# Designing a minibinder for N-acetyltransferase gcn5

The target is the bacterial N-acetyltransferase gcn5.

Target sequence: MNRTIRELEPDDIDQIIAYFLEAKHEFLQGMGVNPNKLPDADSWKSLLNQDLNRPLPDKQFYYLIWELDNRPVGHSNINKIVFGQEAYMHLHLWQPQNRQTGHGVYFVNQSINKYFQTFNLQNLFCEPYALNPAPNKTLAKVGFELVKTYETTPGWLTFHQTVNQWVLSKENMPG

Starting binder: SEEEIEKEFEKMLKEFRNSPPEKLEEVYERQKKKIDEYYDKNDISKKKYISALFILYMEFQYIKDKMERIKAYIKKKIKK

Folding the sequences together gives this model.
Amino acid sequence: MNRTIRELEPDDIDQIIAYFLEAKHEFLQGMGVNPNKLPDADSWKSLLNQDLNRPLPDKQFYYLIWELDNRPVGHSNINKIVFGQEAYMHLHLWQPQNRQTGHGVYFVNQSINKYFQTFNLQNLFCEPYALNPAPNKTLAKVGFELVKTYETTPGWLTFHQTVNQWVLSKENMPG
Amino acid sequence: SEEEIEKEFEKMLKEFRNSPPEKLEEVYERQKKKIDEYYDKNDISKKKYISALFILYMEFQYIKDKMERIKAYIKKKIKK
Repeated sequence: MNRTIRELEPDDIDQIIAYFLEAKHEFLQGMGVNPNKLPDADSWKSLLNQDLNRPLPDKQFYYLIWELDNRPVGHSNINKIVFGQEAYMHLHLWQPQNRQTGHGVYFVNQSINKYFQTFNLQNLFCEPYALNPAPNKTLAKVGFELVKTYETTPGWLTFHQTVNQWVLSKENMPG
Repeated sequence: SEEEIEKEFEKMLKEFRNSPPEKLEEVYERQKKKIDEYYDKNDISKKKYISALFILYMEFQYIKDKMERIKAYIKKKIKK
């Protein structure tokens, strides 16, 4: 089984958007997403295309596509990017059958290496919904440190929720 | 009309992009309120409303991230 990651290309954008827009509301809520805040596909696609054309120091987002046997199965992205310092990571396996299989740990490790190298990061944050067990288990296995648990609205697409803040510093990177 | 509202949205984004850093949050809140009013008056659909708020928020966040990069650069330049 061949597992690879690669940078986002324009042809990938529709699938990322479809992951959210075509998902059942219960699934979205389970990962901390408010279905009533999802924008239309054209507005979202325009935003991602605009950002894809930005140079690395100016990117608002940065996406990595996860592949099994050359077929896309998920993605990770970062936002709140401060080049040379920090960013906030997000991760998604699109298909239920690929979740909780160990693939997440592999893809997250590869994504972390790419993020730290590409943006010269000192710290990488991840703030999954506390009641969503899969990303929290993956972050622990990868070697993130749980710093705190608190209530917030972590981004535009979310509702007020309890999140776990996980941190990985450059000196604590695996490998 | 839709054309007038679309022109107004483009004007909002231009104003936002040209705002000085100290007024950024004030401009964001004012423009958000104006989009809320368009929706409250039935001038835009719920889908357009959600999408307009999304775009405005993402522009606000982008400029805030840019300000953090500038602060980080200044810290490095001052450090000897």

All structures and outcomes here are a structural model's predictions, plausible but untested by experiment.

## Along the binder's third helix

Does the S51N, M58F, R69Y variant gain or lose affinity compared with the starting design, our first baseline?

Result: It loses a great deal of predicted affinity. The binder's Phe58 reaches target Trp156, and Asn51 keeps the hydrogen bonds to target Asp40. But Tyr69 gives up arginine's salt bridge to target Asp58 and its hydrogen bond to the target's Pro57 backbone, a plausible source of the loss.

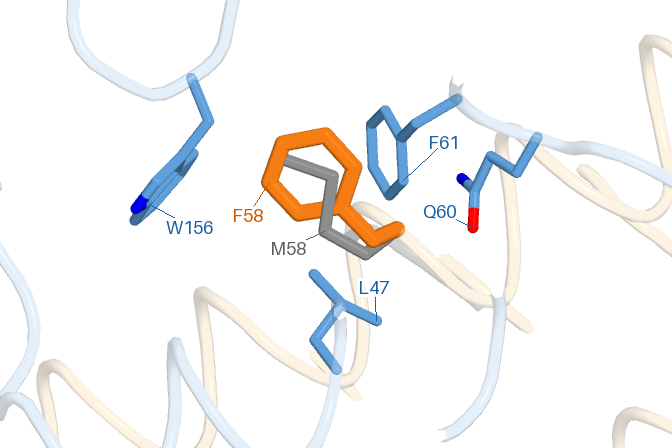
M58F beside target Leu47, Gln60, Phe61 and Trp156, with the old side chain gray, the new one orange and target residues blue. Here and below, any dashes link polar atoms that lie close in one sampled model; the text follows the consensus of the predictions, so the two can differ.

Is the L53M, I55T, Y57M variant better, worse or the same as the baseline?

Result: Worse, by prediction. Met53 lets go of target Trp156 and the smaller Thr55 leaves target Ser43. Met57 still touches that tryptophan and adds a backbone hydrogen bond, apparently too little compensation.

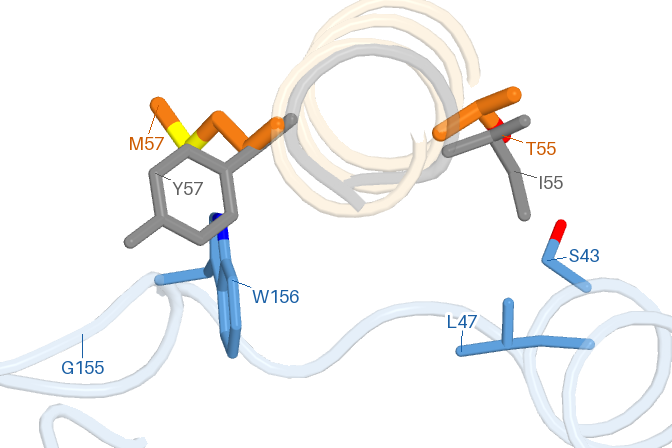
Y57M and I55T near target Ser43, Leu47, Gly155 and Trp156.

True or false: Y28G, S51D and Y62K would cost some binding?

Result: True; predicted binding falls sharply. The binder sits differently, with Asp51 pairing with target Arg54 and Lys62 reaching target Lys80 and Ile81. Ser51 donates or accepts hydrogen bonds at target Asp40, whose negative charge may repel an aspartate. Glycine could also loosen the binder's second helix.

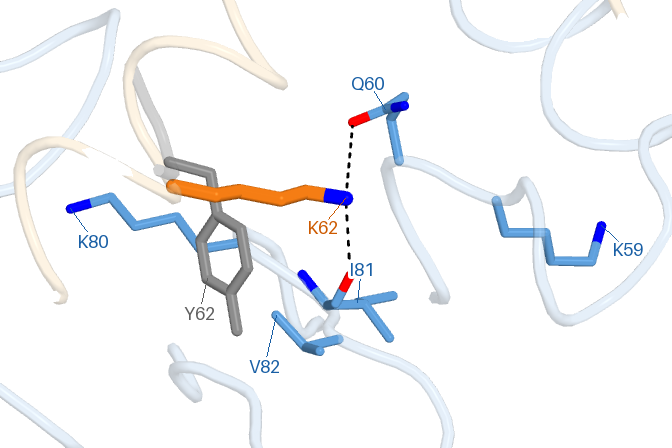
Y62K near target Gln60, Lys80 and Ile81, with the old binder overlaid on the new pose.

What's the effect of K47R, F54T and Y57M on binding?

Result: Strongly negative in the model, which cannot place the binder reliably. The baseline's Phe54 nestles among target Pro39, Trp44, Leu47, Trp156 and Leu157. Threonine is probably too small and polar for that hydrophobic pocket.

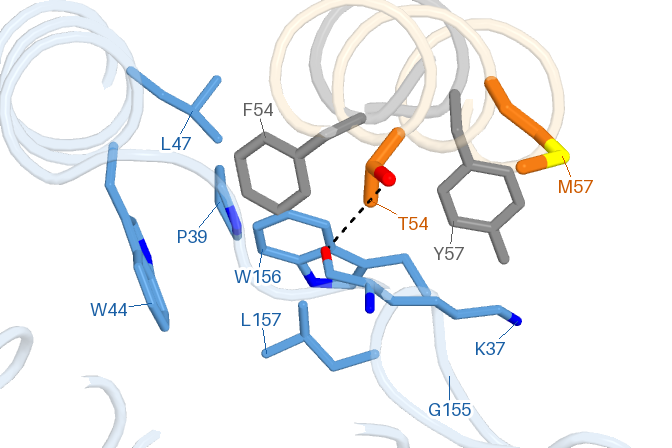
F54T and Y57M with target Pro39, Trp44, Leu47 and Trp156.

Briefly: what do F54M, Y62L and R69Q do to binding?

Result: They severely impair predicted binding, leaving no dependable pose. Methionine is hydrophobic but lacks Phe54's flat ring. The other swaps remove the hydroxyl and the charge that engage target Asp58, so several anchors may fail together.

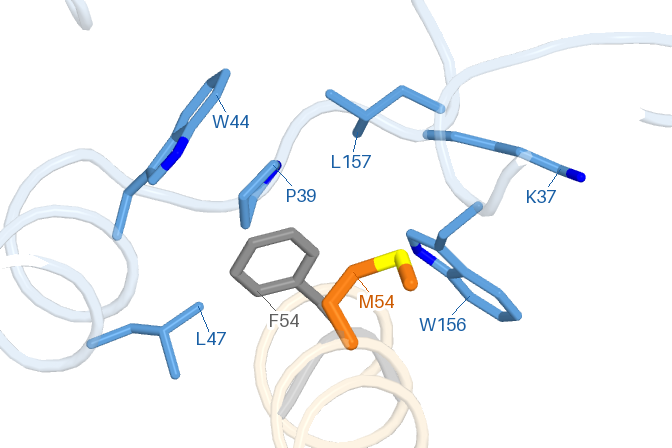
F54M overlaid on the earlier pose, among target Pro39, Trp44, Leu47 and Trp156.

## Around target Ser43, Leu47 and Gln60

Does the I55L, I63V, D65S variant gain or lose affinity?

Result: It gains predicted affinity and becomes the baseline. Leu55 rests against target Ser43 as isoleucine does, position 63 has no steady target contact either way, and Ser65 drops a contact with target Lys80. The contacts don't explain the gain.

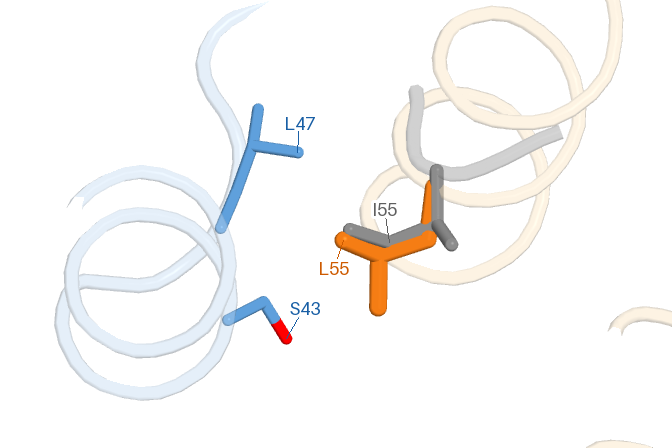
I55L beside target Ser43 and Leu47.

On this new baseline, do S51N, M58F and R69Y make binding better, worse or the same?

Result: Worse, the model predicts. Tyr69 leans on target Pro57 and Phe83 but cannot replace arginine's salt bridge, and Leu55 loses target Ser43. New salt bridges from binder Lys47 and Lys66 apparently don't make up the difference.

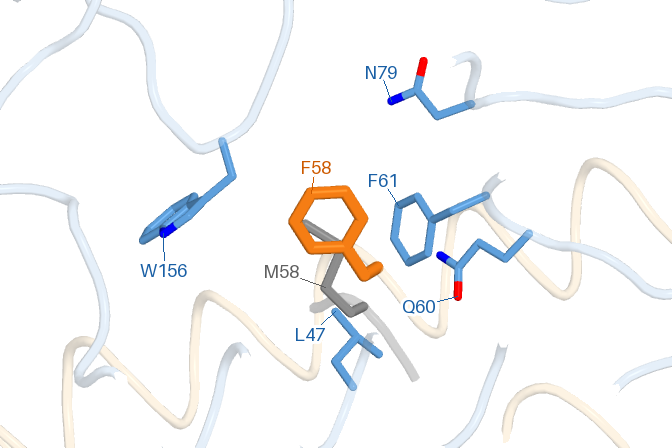
M58F with target Leu47, Gln60, Phe61 and Trp156.

True or false: K11E, M58F and E59Q would cost some binding?

Result: False; predicted binding improves, and all three swaps join the baseline. Phe58 keeps methionine's contacts with target Leu47, Gln60 and Phe61 and adds Trp156, suggesting that a ring fills this aromatic patch better. Gln59 only grazes the target and Glu11 makes no steady contact, though either could contribute.

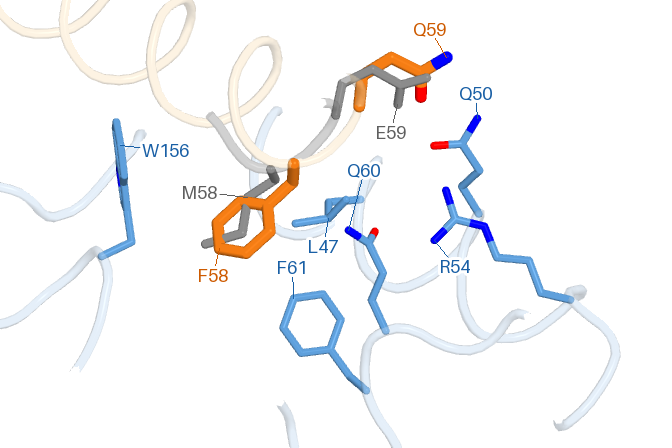
M58F and E59Q near target Leu47, Gln50, Arg54, Phe61 and Trp156.

What's the predicted effect of Q61D, E68K and A72F on binding?

Result: Negative. Asp61 hydrogen-bonds to target Gln60, Lys68 pairs with target Glu86, and Phe72 meets target Gln85. Binder Arg69 loses some packing against target Asp58, but otherwise the contacts offer little explanation.

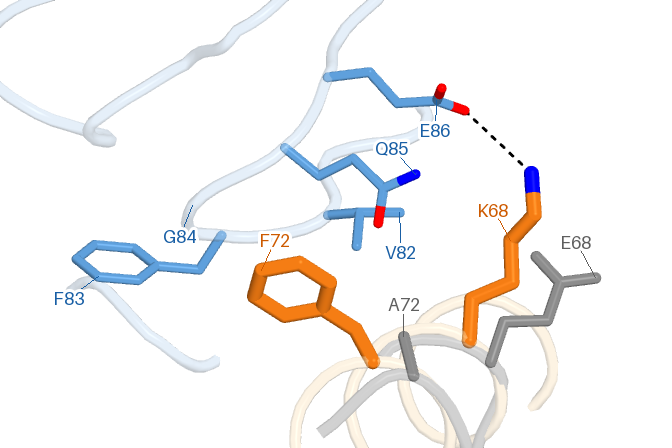
E68K and A72F near target Val82, Gln85 and Glu86, with the old binder overlaid on the new pose.

## Around target Pro39, Asp40 and Trp156

Briefly: I50R, F54Y and K66T, and binding?

Result: They badly impair modelled binding, and the binder's placement becomes uncertain. Tyr54 would bring a hydroxyl into a hydrophobic pocket, while Arg50 would put positive charge beside target Lys37. Either could be costly.

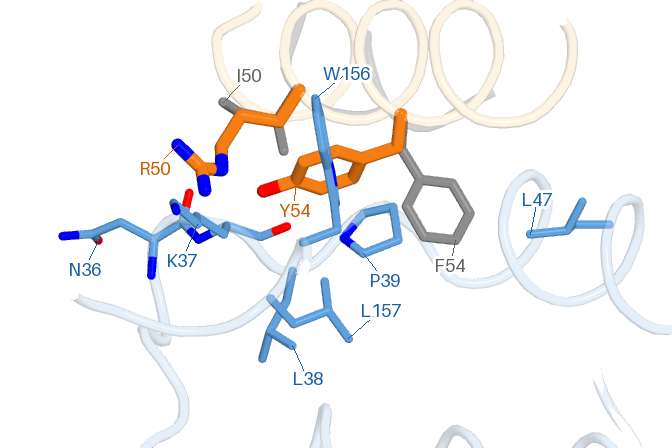
F54Y and I50R overlaid on the earlier pose, near target Lys37, Pro39, Leu47 and Trp156.

Does the S51N, A52F, A72F variant gain or lose affinity?

Result: It loses heavily in computed affinity. Asn51 preserves the bonds to target Asp40, Phe52 finds no steady partner, and Phe72 touches target Gln85. Meanwhile Leu55 slips off target Ser43, and Tyr62 and Arg69 lose packing on target Asp58. The added bulk may disturb how the helix sits.

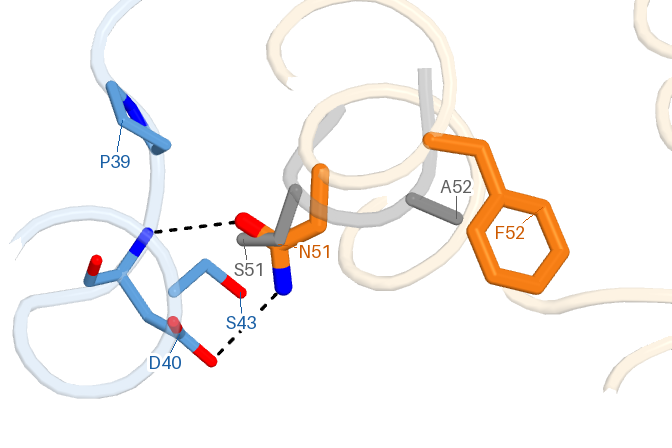
S51N and A52F beside target Pro39, Asp40 and Ser43.

Is the Y57A, Q59S, K66Y variant better, worse or the same?

Result: Far worse in prediction, with no trustworthy arrangement of the complex. Binder Gln59 and Lys66 only brush the target in the baseline, so suspicion falls on removing Tyr57's ring from target Trp156.

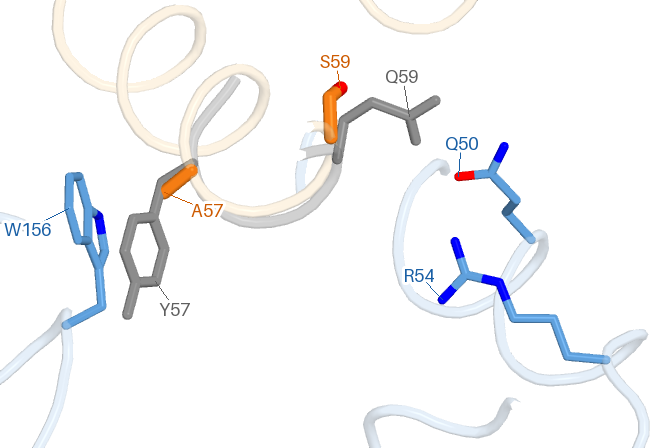
Y57A and Q59S overlaid on the earlier pose, near target Gln50, Arg54 and Trp156.

True or false: Y57V, F58I and R69A would cost some binding?

Result: True, and the expected loss is large. Val57 still touches target Trp156, but Ile58 no longer reaches it. Ala69 forfeits the bonds to target Pro57 and Asp58. Shorter side chains seem to weaken both hydrophobic and polar anchoring.

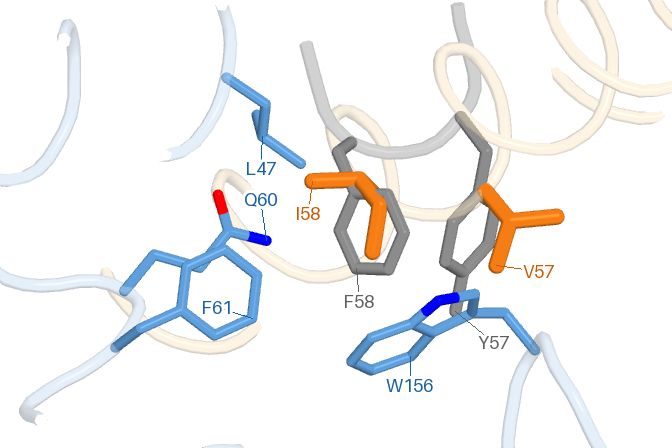
F58I and Y57V with target Leu47, Gln60, Phe61 and Trp156.

What's the effect of K47R, I50R and F54L on binding?

Result: Very negative, according to the model, which finds no convincing pose. Leucine may underfill the pocket that Phe54 occupies, and two new arginines may fit poorly near the target's positively charged Lys37.

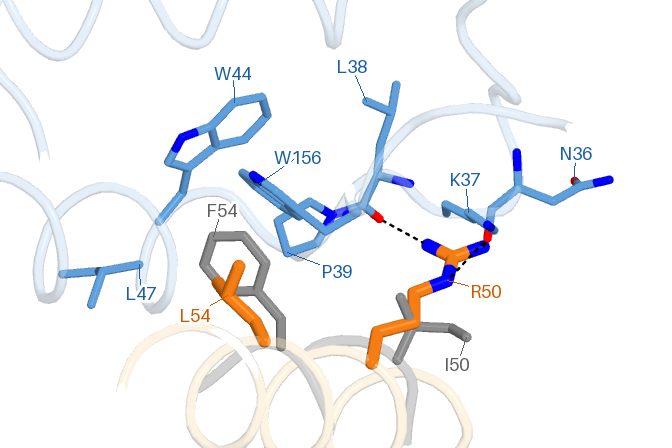
F54L and I50R near target Lys37, Pro39, Trp44 and Trp156.

Briefly: how do K47Q, F54N and Y57F affect binding?

Result: They greatly impair predicted binding, and no reliable pose emerges. Phe57 retains a ring, and Gln47 removes a charge near target Asp40. The likeliest problem is polar Asn54 facing the target's hydrophobic pocket.

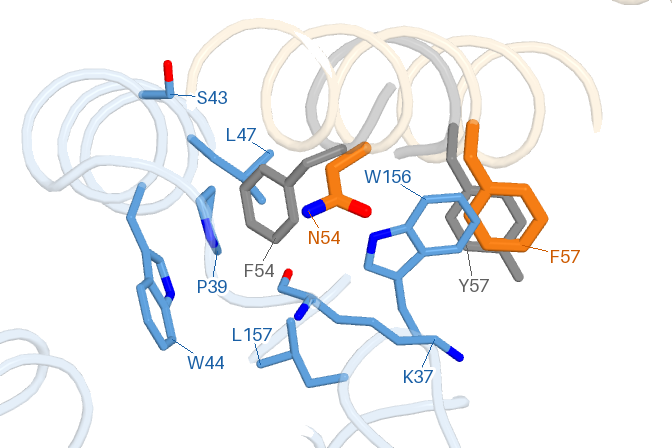
F54N and Y57F overlaid on the earlier pose, among target Pro39, Trp44, Leu47 and Trp156.

## The edges of the interface

Does the K47F, L53D, Q61K variant gain or lose affinity?

Result: It loses much of its predicted affinity, with the pose unresolved. Phenylalanine's side chain cannot reproduce Lys47's hydrogen bond to the target's Leu38 backbone. Asp53 would set a charge against target Trp156, probably a poor substitute for leucine.

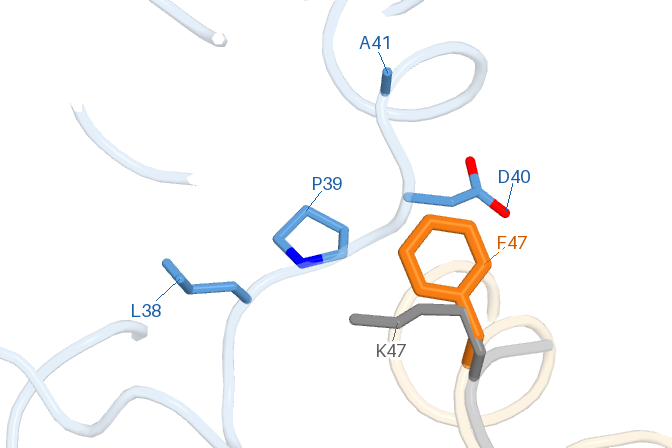
K47F overlaid on the earlier pose, beside target Leu38, Pro39 and Asp40.

Is the S51D, L53Y, R69F variant better, worse or the same?

Result: Much worse by prediction, and the binder cannot be placed with confidence. Asp51 would face the like-charged target Asp40, Phe69 cannot form a salt bridge with target Asp58, and Tyr53 may crowd target Trp156.

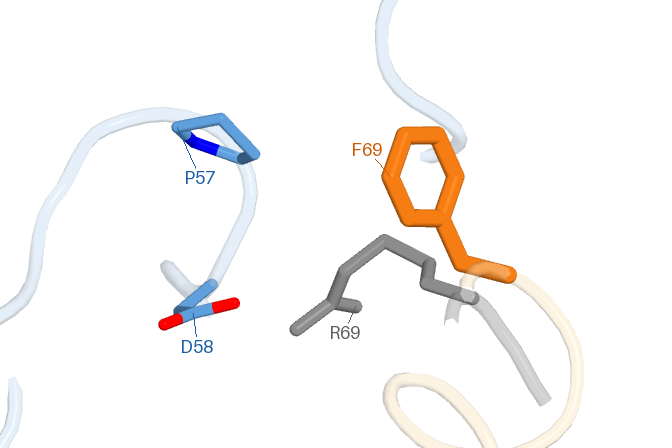
R69F overlaid on the earlier pose, beside target Pro57 and Asp58.

## The interface as a whole

The best design carries K11E, I55L, M58F, E59Q, I63V and D65S, and is predicted to bind better than the start.

Final binder: SEEEIEKEFEEMLKEFRNSPPEKLEEVYERQKKKIDEYYDKNDISKKKYISALFLLYFQFQYVKSKMERIKAYIKKKIKK

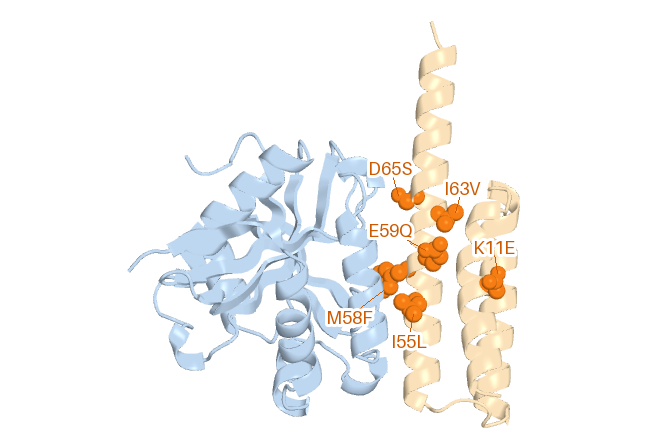
The final complex, with the target pale blue, the binder pale orange and side chains that differ from the start as orange spheres.

Because every variant combines swaps, preferences at single positions are inferences. The predictions favor a hydrophobic, largely aromatic center on the binder's third helix. Phe54 fills the pocket formed by target Pro39, Trp44, Leu47 and Trp156, while binder Leu53, Tyr57 and Phe58 surround that last tryptophan. Phe58 appears in an improvement only with Ser51 and Arg69 intact. Aliphatic Ile50 and Leu55 add packing against target Lys37 and Ser43.

On either side, the predictions favor polar anchors: Lys47 and a small, neutral Ser51 by target Asp40, and Tyr62 and a positive Arg69 by target Asp58. They disfavor replacing Phe54, even with similar residues, stripping the ring from position 57, putting aspartate at 51 or 53, giving up Arg69, or adding bulky rings at 52 and 72.